# A nanobody against a HicA family toxin

The starting design is a nanobody (VHH) that the model cannot place with confidence on its target, a HicA family toxin from a type II toxin-antitoxin system. All structures and binding outcomes here are computational predictions, not measurements.

Target: MSVNPLKNVSLKECRRFLLKVGCQNKRTTGGHEHWTRSDLLRPITIQTHIDPVPERIMKQIIKALEIDRDEFLEIMKSL

Starting design: QVQLQESGGGLVQPGGSLRLSCAASGTLIANSRMGWYRQAPGKERELVASINRKGYKIYAESVEGRFTISRDNVKNTLYLQMNSLKPEDTAMYYCRDSDRGSWGQGTQVTVSS

The two are predicted to dock like this:
């Protein structure tokens, strides 16, 4: 039975995922981490005090990175 | 309409190499998220490698370091270079255009002594 892989992603897991896919934490300002990758038009922003990361935010992150659900699952196995 | 035609599968000994090709028509692979999937008997189809519109590549952990996805936008062809093949790599390999949801018919890779 499948589980929703975007639910209950911890803040720590999300950071590890971003690192794995080539993002860098450029700065943290006012409770927000700004993560960049050379192909992104704007940084991915996550809130440092929200854990787990809301599913809606995880959806926005993978959409910006052009990573689909199957790709996300594979990456998460390797963390 | 998108058509994807895989080729290059075959029988190979462990440690050997194969290069799979996926010729695309009805779409430009430069404008699509493209990928290779595989399915062994009795198992679900799994991602092997993908490449997005900007050339960012993702690999399954089991193949990282051994397989390389690439594309030739002039020939409109996707490739999978498979090195250091293992019996566990035995599967039907499928090309996919993830943006259109299109699949090829597959090419068999068998790694056996």

Numbering is sequential along each chain, without an antibody scheme. Every change is in the binder, and each variant is compared with the parent sequence, the best design so far.

## CDR2 and its neighbouring loops

Q: What does S50P+N52H do in CDR2?

A: It ranks worse. Neither version has a reliable pose, so contacts cannot explain why. Proline restricts the backbone and histidine adds bulk, but their effects cannot be separated.

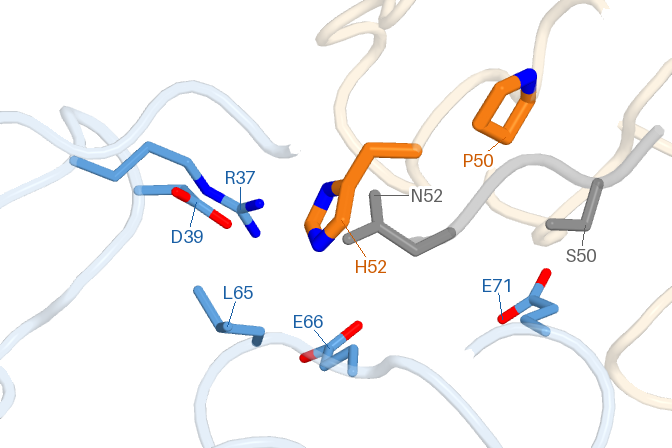
S50P+N52H near target R37, D39, E66 and E71, with old side chains gray, new ones orange and target residues blue. In every panel, a dashed line is a polar contact in that particular model; only those that persist from model to model count as bonds in the text.

Q: How does R53G+K54R fare, further along the loop?

A: Predicted binding is about the same, and the parent sequence stays. A pose does emerge: binder G53 hydrogen-bonds through its backbone to target E66, while binder R54 forms a salt bridge with E66 and hydrogen-bonds to the backbone of target D39 and A64.

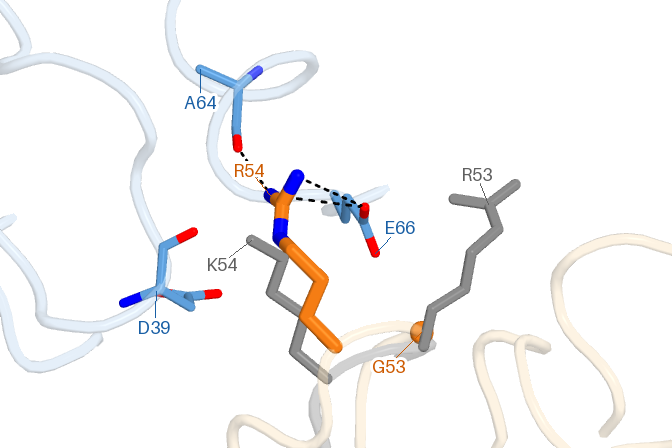
R53G+K54R with target D39, A64 and E66.

Q: What about K54R+G101K, which pairs CDR2 with CDR3?

A: It outperforms the starting design in silico and becomes the parent sequence. Binder R54 forms salt bridges with target D39 and E66 and hydrogen-bonds to the backbone of D39 and A64, despite the like charge of target R37 nearby. Binder K101 makes no lasting contact. Arginine's broad, donor-rich tip plausibly suits this acidic spot, though the changes are not tested separately.

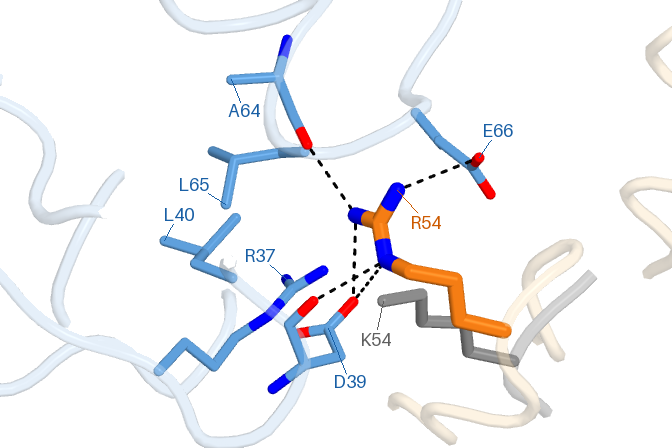
K54R among target R37, D39, A64 and E66.

Q: What happens when Y56F removes a hydroxyl from CDR2?

A: Predicted binding is essentially unchanged, so tyrosine stays. Either ring rests against target R37 and D39, suggesting the hydroxyl is dispensable. Elsewhere, binder S98 replaces S50 as a hydrogen-bond partner of target E71, and binder R53 loses its salt bridge to target E66.

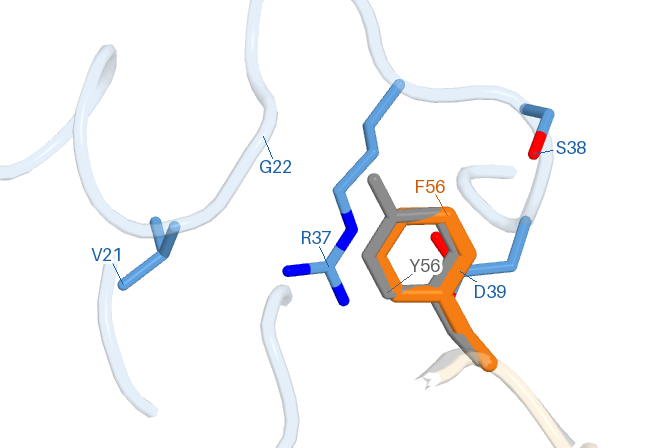
Y56F beside target R37 and D39.

Q: And if R54G+Y56K moves the positive charge along the loop?

A: The variant underperforms in silico. Its pose becomes uncertain, with both the arginine's polar network and the tyrosine's packing removed. Either loss could be responsible.

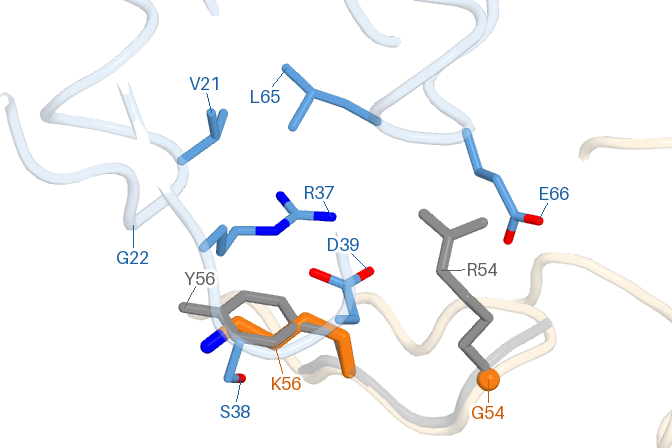
R54G+Y56K laid onto the parent's pose, near target R37, D39 and E66.

Q: Does R33K in CDR1 make a difference?

A: It ranks about level and is not kept. Binder R33 lies against target E66, whereas lysine hydrogen-bonds to that residue's backbone and forms a salt bridge with target E71. Binder R54 also escapes the nearby charge of target R37. These apparent gains bring no net predicted benefit.

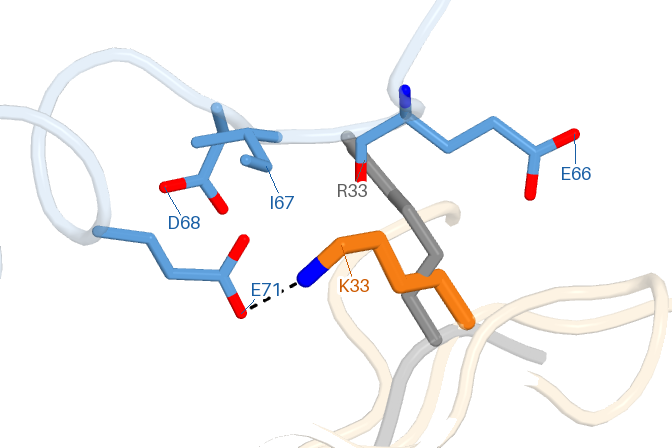
R33K with target E66 and E71.

Q: What follows from R54Y in CDR2?

A: Predicted binding is reduced, and the model no longer settles on a pose. Tyrosine is large but neutral, so it cannot replace arginine's salt bridges to target D39 and E66. Bulk alone seems insufficient.

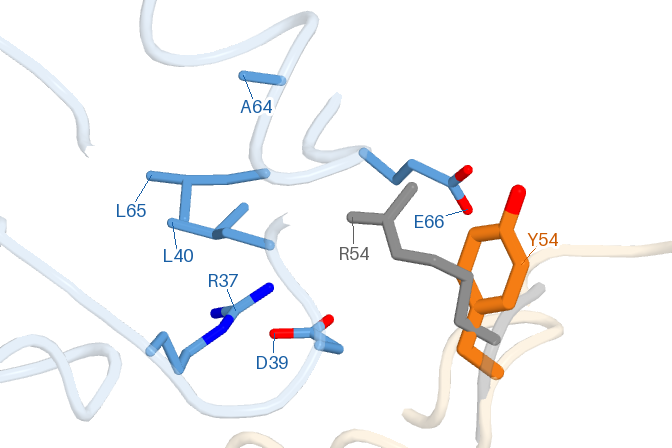
R54Y near target D39, A64 and E66.

Q: How does Y56N compare?

A: Predicted binding holds steady, and the parent sequence remains. Asparagine still touches target R37 and D39 and adds a hydrogen bond to R37. An aromatic ring is apparently optional here.

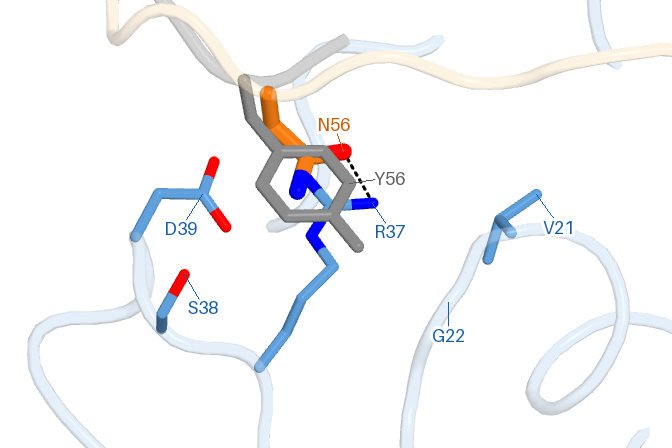
Y56N beside target R37 and D39.

Q: What comes of swapping an amide for an acid with N52D?

A: Predicted binding is weaker, with no dependable pose. Binder N52 hydrogen-bonds to target D39 and rests against E66. Aspartate has nearly the same shape, but it lacks the amide donor and is probably repelled by those acids.

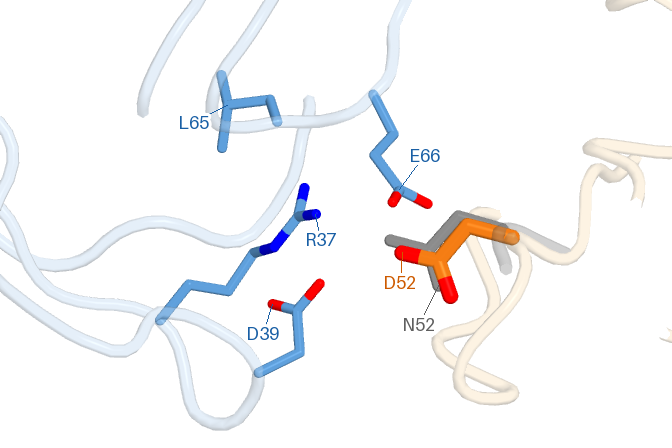
N52D laid onto the parent's pose, near target D39 and E66.

Q: Where does K57P, late in CDR2, lead?

A: It ranks better and is carried forward. Neither lysine nor proline keeps contact with the target, although binder R33 gains a salt bridge to target D68. Proline may favor a useful loop shape, but local contacts do not explain the result.

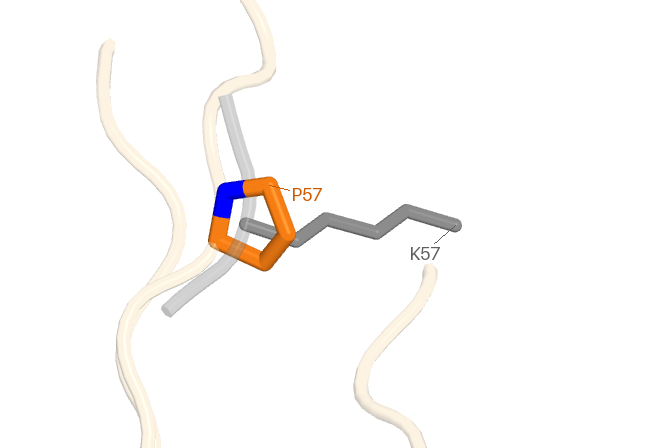
K57P, with no target residue close enough to draw.

Q: What is the effect of R53Q+Y56S?

A: Predicted binding is far weaker, and the placement becomes unreliable. In the parent, binder R53 holds target E66 through packing, a backbone hydrogen bond and a salt bridge, while binder Y56 covers target R37 and D39. Glutamine removes the charge and serine much of the bulk, so neither can be blamed alone.

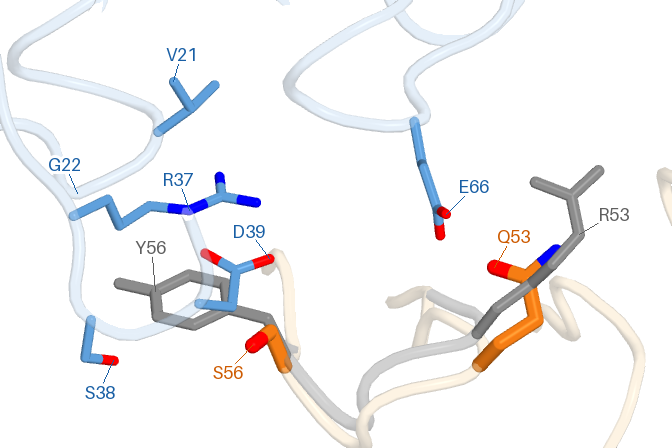
R53Q+Y56S laid onto the parent's pose, near target R37, D39 and E66.

Q: What if N52L puts a hydrophobic side chain in CDR2?

A: It underperforms in silico. Asparagine hydrogen-bonds to target D39 and the L65 backbone, which leucine's side chain cannot do. The pose shifts: leucine meets target I67 and E71, and binder R33 and R53 trade contacts with target E66 for others around D68 and E71. Together with N52D, this suggests the position needs a neutral hydrogen-bond donor.

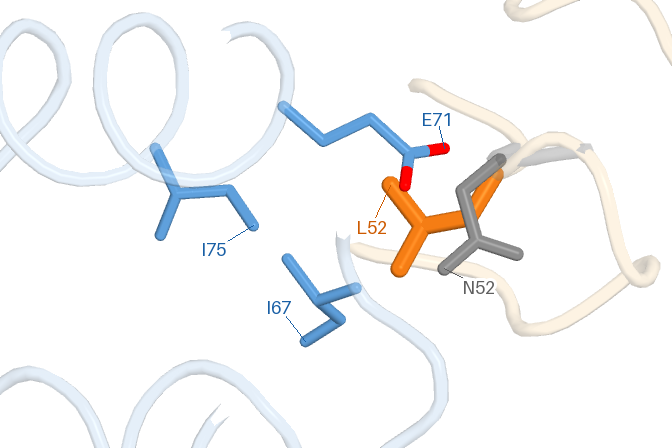
N52L near target I67, E71 and I75, with the old binder laid onto the new pose.

Q: How does R54T perform?

A: It ranks far worse, and no clear pose survives. Short, neutral threonine presumably cannot span target D39, A64 and E66 as arginine does. Like R54Y, this single change points to a need for arginine's charge and reach.

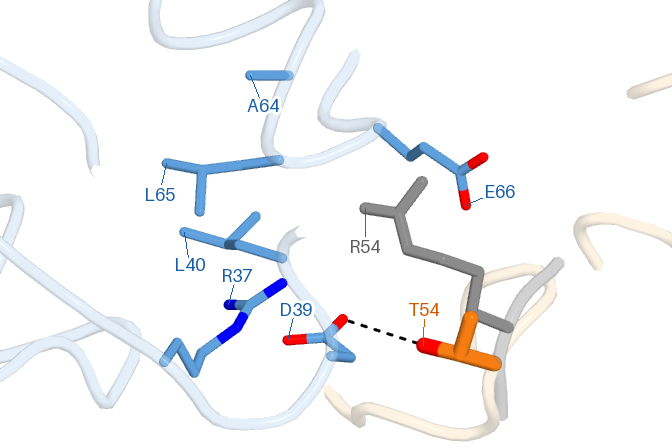
R54T near target D39, A64 and E66.

Q: And R54E+Y56Q?

A: Predicted binding is greatly reduced, leaving the pose unresolved. Glutamate puts a negative charge where arginine paired with target D39 and E66. Repulsion is a likely cause, though replacing the tyrosine beside target R37 may contribute.

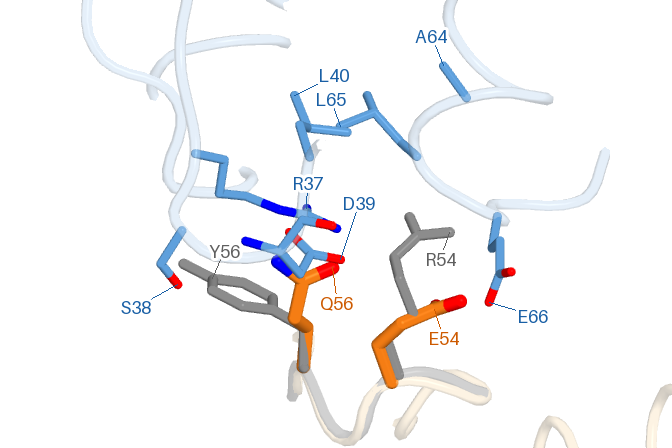
R54E+Y56Q laid onto the parent's pose, near target R37, D39 and E66.

## CDR1 and CDR2 at the target's loops

Q: What does I29V+R33I do in CDR1?

A: It outperforms the parent by a wide margin in silico, and both changes are kept. Binder position 29 has no sustained contact before or after. Binder I33 still lies against target E66 but gives up arginine's salt bridge to D68. A compact, branched side chain may fit better than a flexible one, but the contacts do not account for the gain, and neither change is isolated.

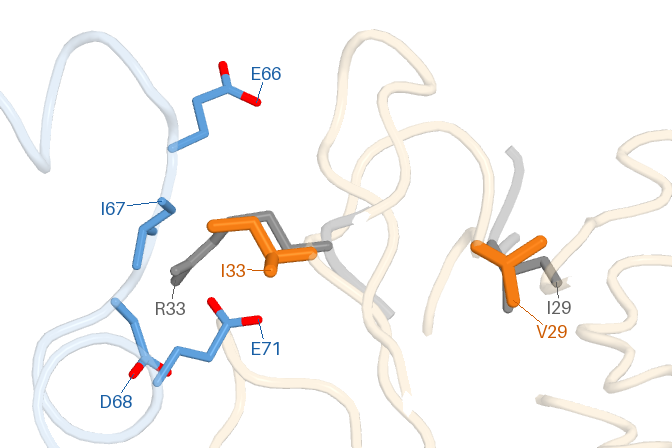
I29V+R33I, with target E66, I67, D68 and E71.

Q: What happens with Y56D in CDR2?

A: The variant ranks far worse and loses its defined pose. Tyrosine lies against target R37 and D39. Since phenylalanine and asparagine are both tolerated, the likely problem is negative charge beside D39, which any attraction to R37 fails to offset.

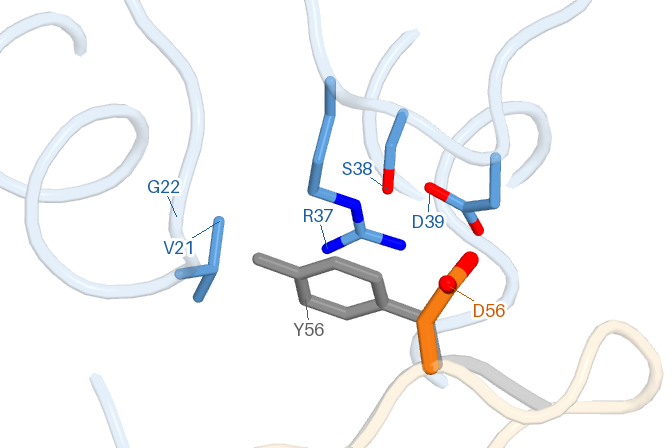
Y56D laid onto the parent's pose, near target R37 and D39.

## CDR3 and the neighbouring helix

Q: What does the larger side chain of S98F do?

A: Predicted binding is improved, and the change is kept. Serine hydrogen-bonds to target D68, while phenylalanine lies across both D68 and E71. Broader packing seems to outweigh that hydrogen bond and the lost salt bridges from binder E44 to target K77 and from binder R96 to target D68.

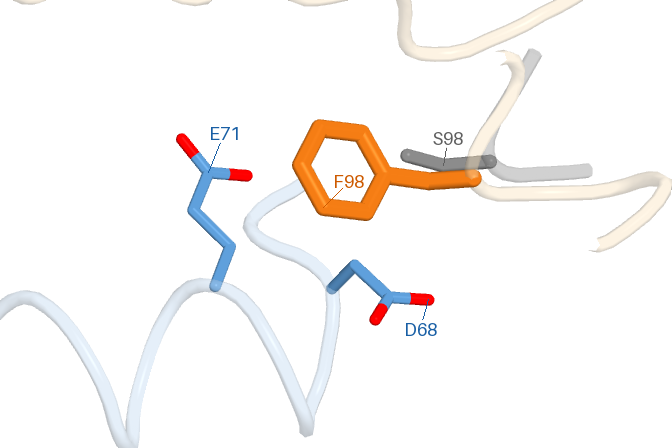
S98F with target D68 and E71.

## The whole interface

The best design carries I29V+R33I+K54R+K57P+S98F+G101K. It ranks far better than the start, and its predicted interface is confident.

Final design: QVQLQESGGGLVQPGGSLRLSCAASGTLVANSIMGWYRQAPGKERELVASINRRGYPIYAESVEGRFTISRDNVKNTLYLQMNSLKPEDTAMYYCRDFDRKSWGQGTQVTVSS

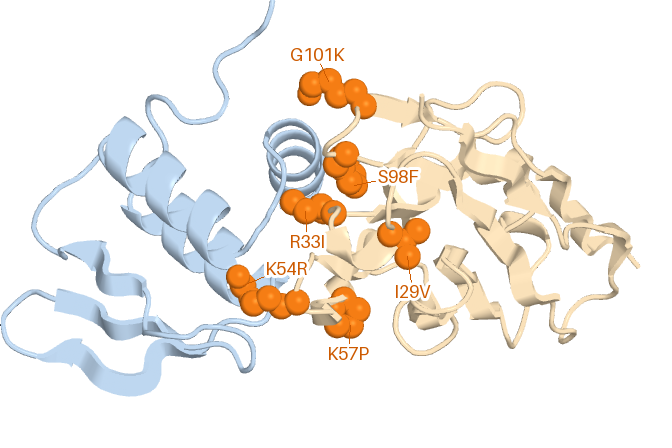
The final complex, target pale blue and binder pale orange, with side chains that differ from the start as orange spheres.

The target presents a largely acidic surface, and the predictions favor a CDR2 that grips its D39 and E66. Binder position 54 does best with arginine and position 52 with asparagine, a neutral donor. Binder R53 also pairs with E66, though it is never changed alone. Position 56 accepts tyrosine, phenylalanine or asparagine against target R37 and D39.

Around that core, the predictions favor packing from binder F98 on target D68 and E71, and proline at 57, which acts without direct contact. Binder I33, introduced with V29, lies against target E66 and D68 in the final model. Supporting contacts, untested individually, join binder S50 to target E71, binder Y37 and L47 to target E74, and binder I58 to target V21 and I67. Binder E61 and R96 form salt bridges with target K20 and D70, respectively.

The predictions disfavor acids at binder positions 52 and 56, leucine at 52, and every tested replacement of R54. Even on this charged surface, an added salt bridge does not guarantee stronger predicted binding.